# Shaping a minibinder for a Roadblock/LC7 protein

The target is a Roadblock/LC7 family protein from Nitrosopumilus.

Target sequence: MQNLCDKILDLQHVRFAGLISDNGNLYAGGFKKNTAPMVSEKNRQMMYMRFALESSFRKDFDDSFGAFRCSTIQREKISIITINICNYILLVFTEPRIDLQTKVKEIQNIIDDDKRNFLNNLFEKNDM

Starting binder: GERVFSEIDRILEKSGSKTLKGYFAILKREMRAGDFSKRVLKKLKLVLKIAADSLEVQGNYEVAEETRELIYELFDN

Computed backbone of the complex, before any changes:
Amino acid sequence: MQNLCDKILDLQHVRFAGLISDNGNLYAGGFKKNTAPMVSEKNRQMMYMRFALESSFRKDFDDSFGAFRCSTIQREKISIITINICNYILLVFTEPRIDLQTKVKEIQNIIDDDKRNFLNNLFEKNDM
Amino acid sequence: GERVFSEIDRILEKSGSKTLKGYFAILKREMRAGDFSKRVLKKLKLVLKIAADSLEVQGNYEVAEETRELIYELFDN
């Protein structure tokens, strides 16, 4: 069975899917096969830390607005989706000028299906 | 204290990042109000790590190393 990032990478127009820790480290995932990164490895590491930092500041308003769930960022050459999952940020890069609302829904459905298995595996392994 | 805040302000000015300076302004207000929680300190660590890497990419190796030494002093000592 594919892991969460691999399932998201199988969607159309997805270039990258990765889980970023709250310390800004790429925990899992990466670029779709045969996709050239647009940014150097060092700059990508800084980018992951920036998304973790931005997420942390957005959570400051959770008591007022409810939990921060997701964001979309439209850029000329790429679109970016972030979705918070526990203490991780799911970071997804897509082709530009796509229907981001539909893509977020597709990704969320994959997360929901995998969440049942992921949480079960996590709790069972930690109890073992 | 205020000496450490001034050093971080200097580092962030040399990094040229208005965004990091803005984030640090928020953190500075929180710390002055007595909030040194894990939440605040983790954000500060990330600000400094990003600044150090940015300075290195810019070729400012002296300030990048200085920033990494400060991270060690604040968080790993």

Every statement about binding here comes from a prediction, with structures and outcomes computed rather than measured.

## Around the target's Leu53 and Phe57

The first mutant makes two swaps in the binder: leucine 27 to methionine and glutamate 56 to arginine. Leu27, on helix 2, rests against the target's Phe57, while Glu56, on helix 3, forms a salt bridge with the target's Lys42. The pair is predicted to impair binding, so the starting design remains the current lead. No reliable bound structure emerges, but putting arginine near lysine could turn attraction into repulsion.

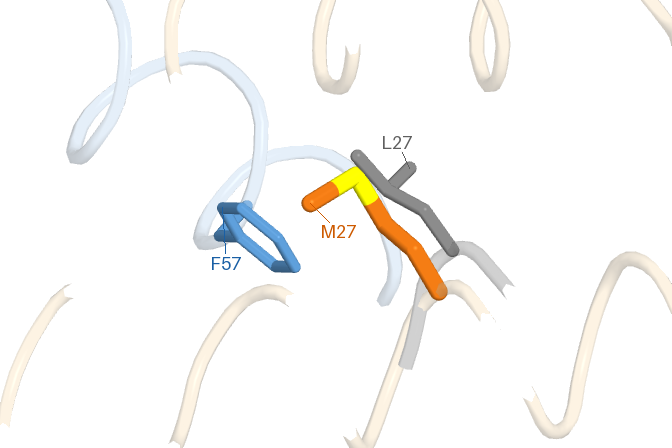
Leucine 27 to methionine beside the target's Phe57, with the old side chain gray, the new one orange and target residues blue. These views use one predicted model apiece and draw its polar contacts as dashes; only those that persist from model to model count as bonds in the text.

Next come tyrosine 23 to tryptophan, leucine 27 to valine and lysine 49 to methionine. Tyr23 covers the target's Leu53 and Phe57, Leu27 shares that phenylalanine, and Lys49 lies along the target's Met49. This combination is predicted to be severely damaging, and the binder's placement becomes uncertain. Enlarging one side chain while shortening its neighbor may spoil the fit around Phe57.

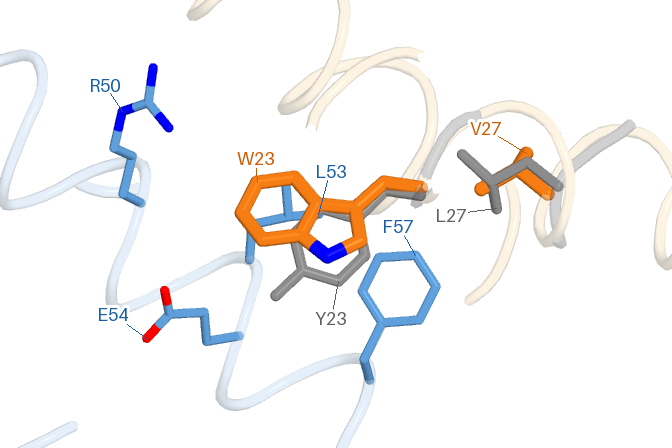
Tyrosine 23 to tryptophan and leucine 27 to valine, with the target's Arg50, Leu53, Glu54 and Phe57.

Arginine 39 to leucine is paired with leucine 46 to proline, both on helix 3. Arg39 makes a salt bridge to the target's Asp60, and Leu46 nestles among the target's Asn23, Met49, Ala52 and Leu53. Binding is predicted to be greatly impaired. There is no dependable complex to inspect, though proline lacks the backbone hydrogen that a helix needs and could distort this one.

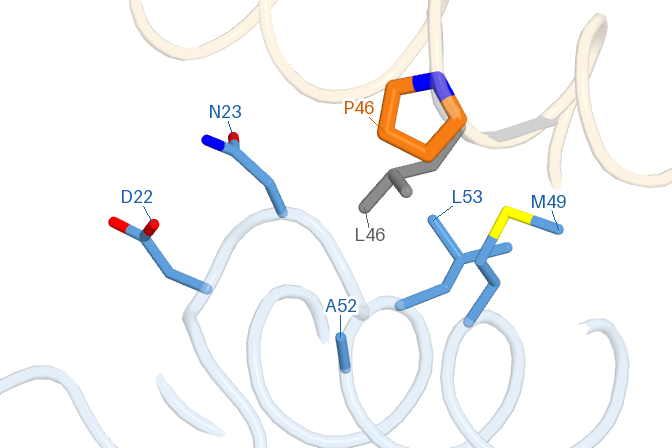
Leucine 46 to proline, overlaid on the earlier design's pose, among the target's Asn23, Met49, Ala52 and Leu53.

## Along the target's Met46 and Arg50

Aspartate 53 to phenylalanine changes a helix 3 residue that leans on the target's Met46. The swap is predicted to be tolerated, leaving binding about the same, and is not kept. The ring meets the target's Lys42 and Met49, and the binder's Ile50 picks up the target's Leu53. Added contact does not necessarily bring a gain.

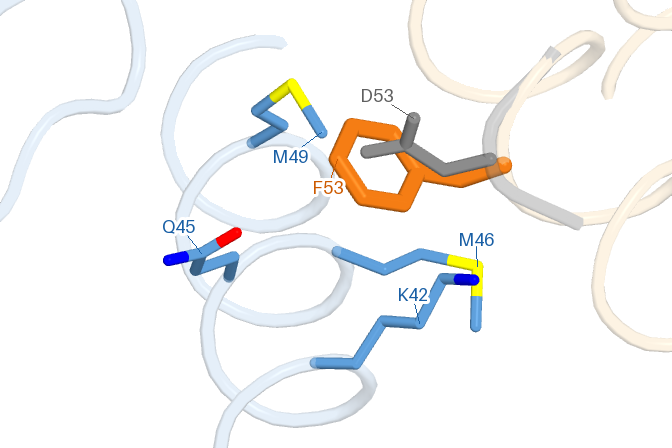
Aspartate 53 to phenylalanine, with the target's Lys42, Gln45, Met46 and Met49.

Another mutant combines leucine 20 to proline, leucine 46 to alanine and serine 54 to isoleucine. Leu20 grazes the target's Arg50 and Leu53, Leu46 fills the patch around the target's Ala52, and Ser54 just reaches the target's Met46. Together they are predicted to be highly damaging, with no trustworthy binding arrangement. Proline may disrupt helix 2, and alanine probably leaves much of leucine's space empty.

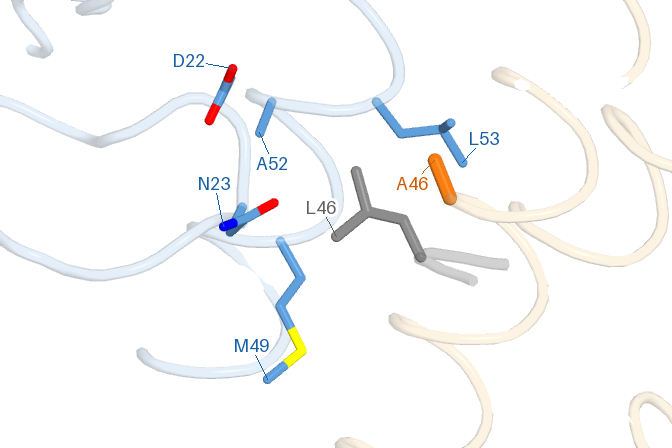
Leucine 46 to alanine, facing the target's Asn23, Met49, Ala52 and Leu53.

Serine 54 to threonine and valine 57 to leucine alter lightly engaged sites on helix 3. Both old residues brush the target's Met46, and Val57 also skims its Lys42 and Asn43. The prediction is that the pair is tolerated, and the current lead stands. Leu57 and Ile50 now press on Met46 while the binder's Asp53 lets go, and Thr54 stays marginal. The gains and loss may cancel.

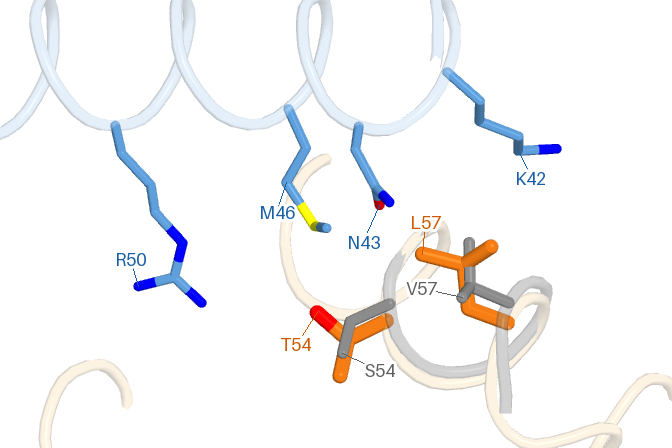
Valine 57 to leucine and serine 54 to threonine, near the target's Lys42, Asn43, Met46 and Arg50.

Valine 57 to isoleucine changes the same glancing contact on its own. Predicted binding is essentially unchanged, so valine stays. Ile57 settles against the target's Lys42 and Ile50 gains the target's Met46, but the binder's Asp53 loses that methionine and Leu46 loses the target's Asn23. Extra hydrophobic bulk at position 57 seems merely to redistribute contacts.

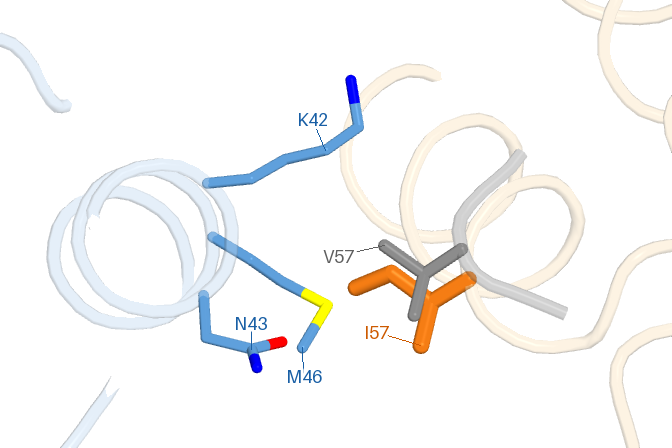
Valine 57 to isoleucine, beside the target's Lys42, Asn43 and Met46.

Leucine 20 to tryptophan replaces a helix 2 residue in faint contact with the target's Arg50 and Leu53. This single swap is predicted to impair binding severely, and the binder can no longer be placed with confidence. Such slight contacts do not explain the drop. Perhaps the large ring has no room, either between the binder's helices or against the target.

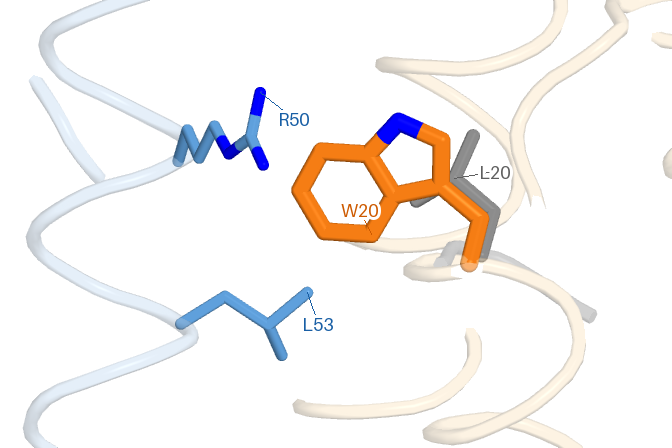
Leucine 20 to tryptophan, with the target's Arg50 and Leu53.

## From the target's Asp60 to its Asn23 loop

Lysine 43 to arginine now accompanies aspartate 53 to phenylalanine. Lys43, on helix 3, stretches across the target's Leu53, Ser56 and Phe57 to pair with its Asp60, while Asp53 touches the target's Met46. The mutant is predicted to improve binding and becomes the current lead.

Arg43 preserves lysine's contacts and adds hydrogen bonds to the side chain and backbone of the target's Ser56. Phe53 lies against the target's Lys42, Gln45 and Met49, although Leu46 slips away from the target's Asn23 and Ala52. Since Phe53 alone made little difference, arginine's broader hydrogen-bonding group is the likely source of the gain, possibly in concert with the ring.

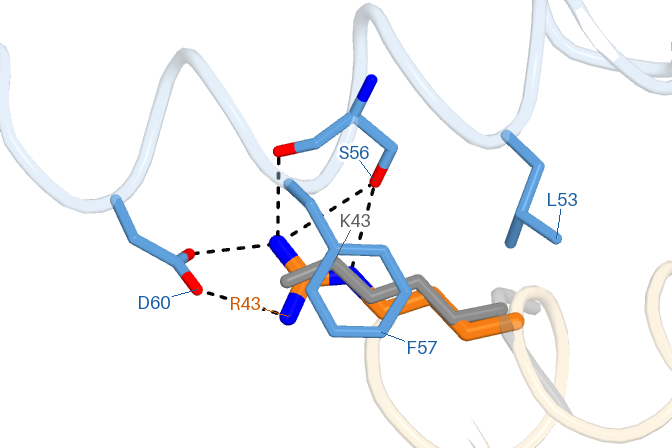
Lysine 43 to arginine, with the target's Leu53, Ser56, Phe57 and Asp60.

On this background come arginine 39 to leucine, leucine 46 to glutamate and glutamate 56 to leucine. Arg39 and Glu56 pair with the target's Asp60 and Lys42 respectively, and Leu46 sits on the target's Met49 and Leu53. The set is predicted to be very damaging and yields no convincing complex. Plausibly it pays both for removing salt bridges and for pushing a charge into a greasy patch.

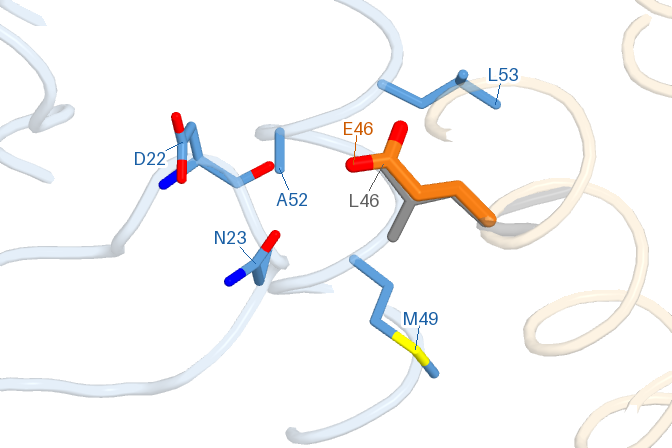
Leucine 46 to glutamate, superimposed on the earlier design's pose, near the target's Asp22, Met49 and Leu53.

Leucine 27 to alanine and arginine 43 to valine change two neighbors of the target's Phe57, with Arg43 also bonding to the target's Ser56 and Asp60. These swaps are predicted to impair binding sharply. The new geometry is unresolved, but both side chains are probably too short to keep their packing, and valine cannot supply arginine's polar bonds.

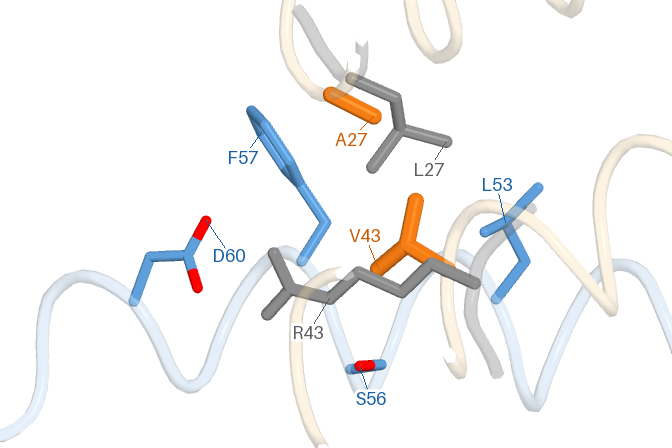
Arginine 43 to valine and leucine 27 to alanine, opposite the target's Leu53, Ser56, Phe57 and Asp60.

Lysine 45 to tryptophan affects a helix 3 position with no lasting target contact. It is predicted to be advantageous and joins the current lead. Trp45 reaches Asn23 in a target loop, and the binder's Lys42 gains a hydrogen bond to the same residue. The broad ring appears to extend the interface at its edge.

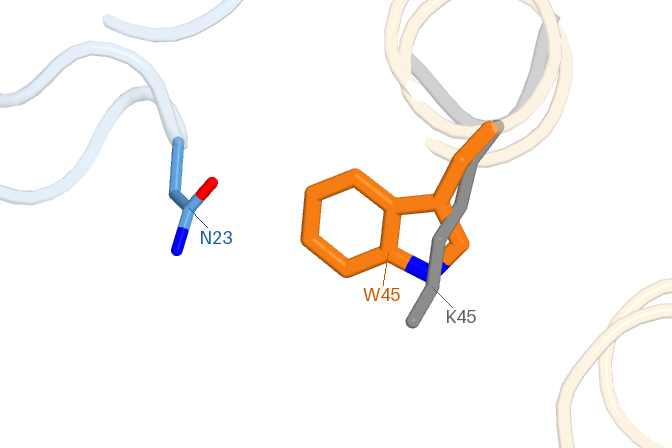
Lysine 45 to tryptophan, next to the target's Asn23.

Isoleucine 26 to leucine arrives with arginine 43 to leucine. Both old residues touch the target's Phe57, and Arg43 also holds the target's Ser56 and Asp60. Predicted binding is heavily impaired, with no clear docking position. Leucine offers greasy surface but no charge or side-chain hydrogen bonds, which may matter at position 43, though the swap at 26 could contribute.

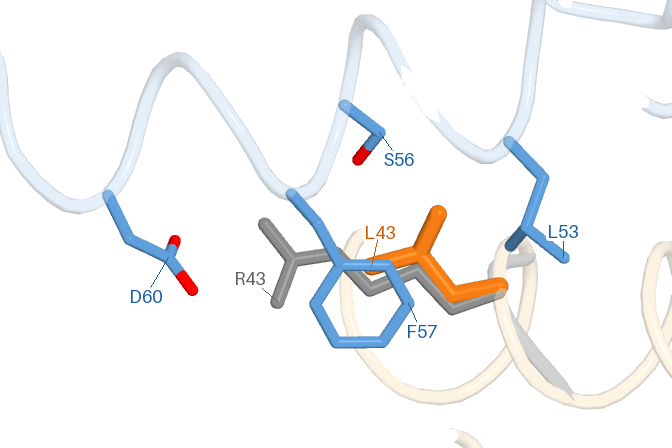
Arginine 43 to leucine, laid onto the earlier design's pose, with the target's Leu53, Ser56, Phe57 and Asp60.

The next mutant carries threonine 19 to aspartate, arginine 39 to lysine and glutamate 65 to aspartate. Thr19, on helix 2, brushes the target's Arg50, Arg39 pairs with the target's Asp60, and Glu65, on helix 4, has no stable target partner. The trio is predicted to improve binding, and all are carried forward. Asp19 forms a salt bridge with Arg50, Lys39 keeps the one to Asp60, and Asp65 stays uninvolved. The new charge pair is a plausible cause, but it is not tested alone.

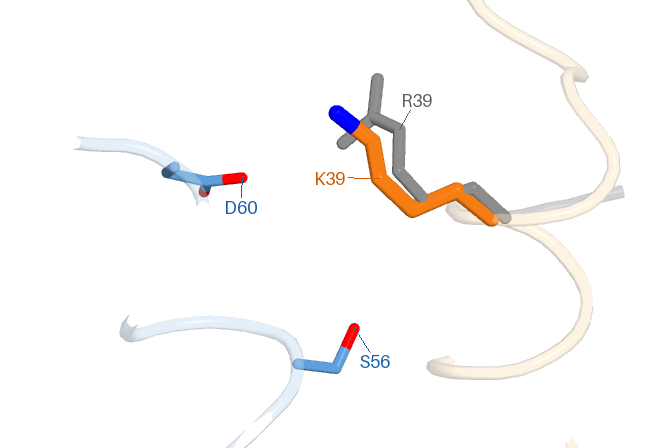
Arginine 39 to lysine, near the target's Ser56 and Asp60.

## Helix 3 across the target's Met49 and nearby loop

Lysine 49 to serine and isoleucine 50 to phenylalanine both replace residues lying on the target's Met49, with Ile50 also touching its Arg50 and Leu53. The result is predicted to be strongly damaging. Ser49 still meets the methionine, but Phe50 contacts the target's Met46 and Arg50, giving up Met49 and Leu53. The ring may fit poorly where the compact isoleucine sat.

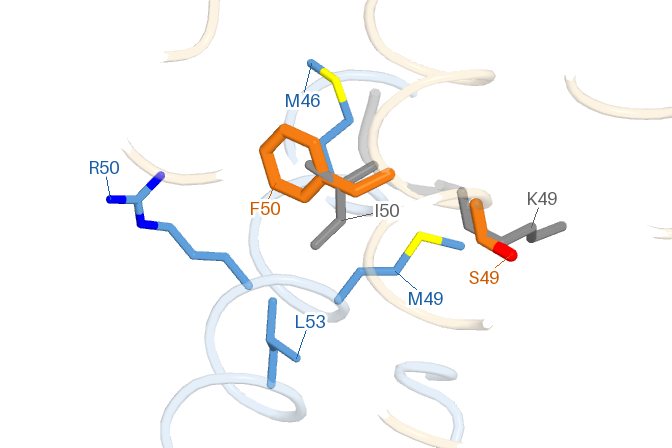
Isoleucine 50 to phenylalanine and lysine 49 to serine, with the target's Met46, Met49, Arg50 and Leu53.

Lysine 42 to asparagine comes with leucine 46 to asparagine. The binder's Lys42 bonds to the target's Asp22 and Asn23, while Leu46 in the current lead touches the target's Asn23, Met49, Ala52 and Leu53. This pair is predicted to impair binding greatly. Asn42 finds a hydrogen bond to Asp22's backbone, but Asn46 makes only glancing contacts. Lost hydrophobic packing is a likely cause, consistent with the other mutants that replace Leu46.

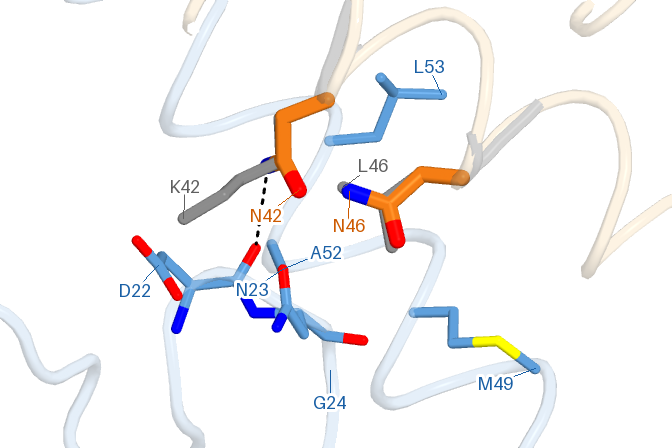
Leucine 46 to asparagine and lysine 42 to asparagine, by the target's Asp22, Asn23, Met49, Ala52 and Leu53.

Arginine 43 to glutamine, isoleucine 50 to leucine and phenylalanine 53 to isoleucine span helix 3. On the target, Arg43 bonds to Ser56 and Asp60, Ile50 touches Met49, Arg50 and Leu53, and Phe53 covers Lys42, Gln45, Met46 and Met49. The swaps are predicted to be severely damaging. Gln43 keeps a hydrogen bond to Ser56 but loses the backbone bond and salt bridge. Leu50 trades the target's Leu53 for Met46, and Ile53 misses its Gln45. These losses may add up.

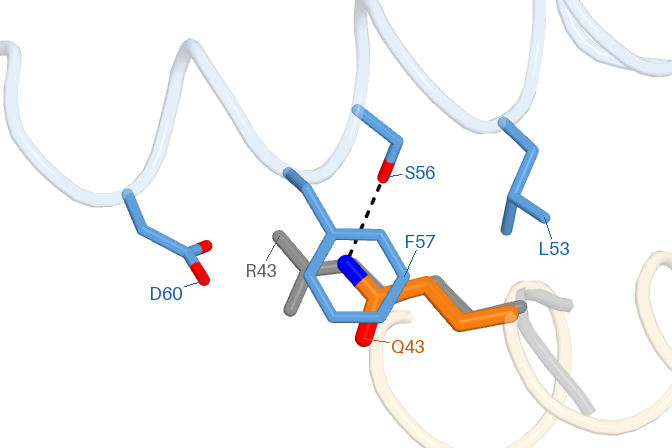
Arginine 43 to glutamine, facing the target's Leu53, Ser56, Phe57 and Asp60.

Lysine 42 to leucine and valine 57 to asparagine lie toward opposite ends of helix 3. The binder's Lys42 has a salt bridge to the target's Asp22 and a hydrogen bond to its Asn23, while Val57 skims the target's Lys42 and Asn43. The combination is predicted to be advantageous, making it the current lead.

Leu42 rests against both loop residues, and Asn57 hydrogen bonds to the target's Asn43. Trp45 gains the target's Met49 as Phe53 loses the target's Gln45. Closer packing at the loop, the new hydrogen bond or both may outweigh the lost bonds.

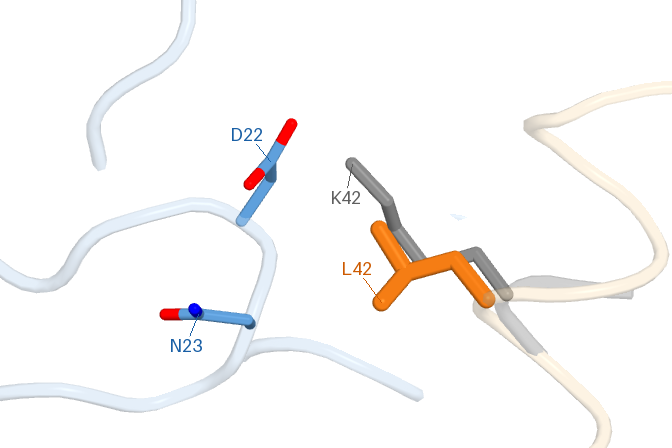
Lysine 42 to leucine, beside the target's Asp22 and Asn23.

Leucine 42 to valine is combined with lysine 49 to arginine. Leu42 contacts the target's Asp22 and Asn23, and Lys49 lies on the target's Met49. Binding is predicted to be impaired, so neither swap stays. Arg49 keeps its contact, but Val42 scarcely reaches the loop. Trp45 also loses the target's Met49, and Leu46 the target's Asn23. Valine may be too short to support this cluster.

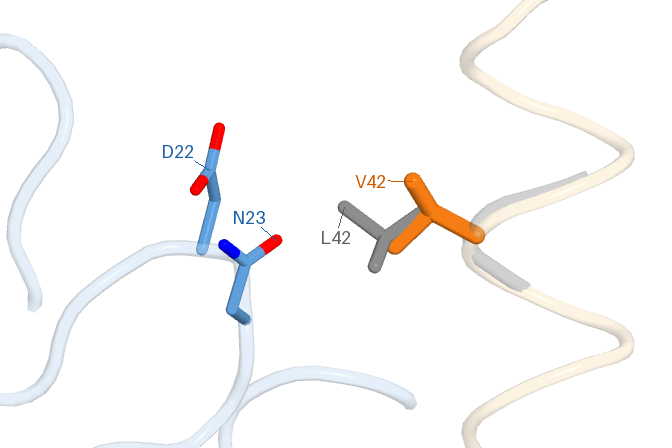
Leucine 42 to valine, with the target's Asp22 and Asn23.

## The whole interface

The best design carries Asp19, Lys39, Leu42, Arg43, Trp45, Phe53, Asn57 and Asp65 as its changes. It is predicted to bind far better than the start, with a confidently modelled interface.

Final binder: GERVFSEIDRILEKSGSKDLKGYFAILKREMRAGDFSKKVLLRLWLVLKIAAFSLENQGNYEVADETRELIYELFDN

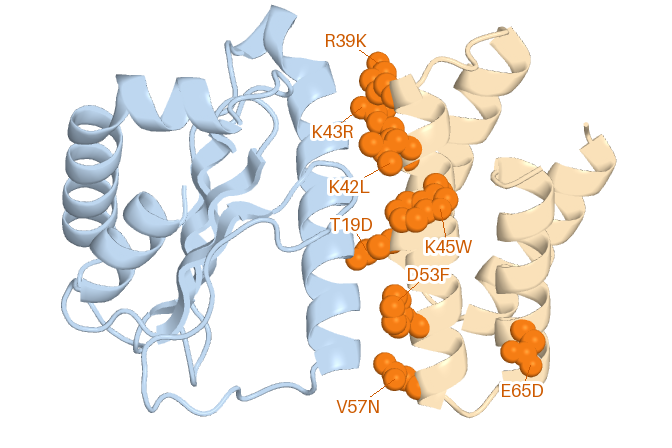
The final complex, with the target pale blue, the binder pale orange and side chains that differ from the start as orange spheres.

The predictions favor a closely fitted hydrophobic center. The binder's Tyr23, Ile26 and Leu27 surround the target's Phe57, while Leu46, Val47 and Ile50 cover the patch around the target's Met49 and Leu53. Beside them, binder position 43 does best with arginine, which combines packing, hydrogen bonds to the target's Ser56 and a salt bridge to its Asp60.

At the edges, the favored design places leucine at 42 and a large aromatic at 45 against the target's Asn23 loop. It keeps an acid at 56 for the target's Lys42 and offers a hydrogen-bonding side chain at 57 to the target's Asn43. Phe53 fits but shows no benefit alone. The case for Asp19 and Lys39 is less firm, since their salt bridges are not among the final model's contacts.

The predictions argue against tryptophan at binder position 20. With less certainty, because these swaps came in groups, they also disfavor proline within the helices, small or polar residues at 46, uncharged residues at 43, and reshaping Leu27 or Ile50.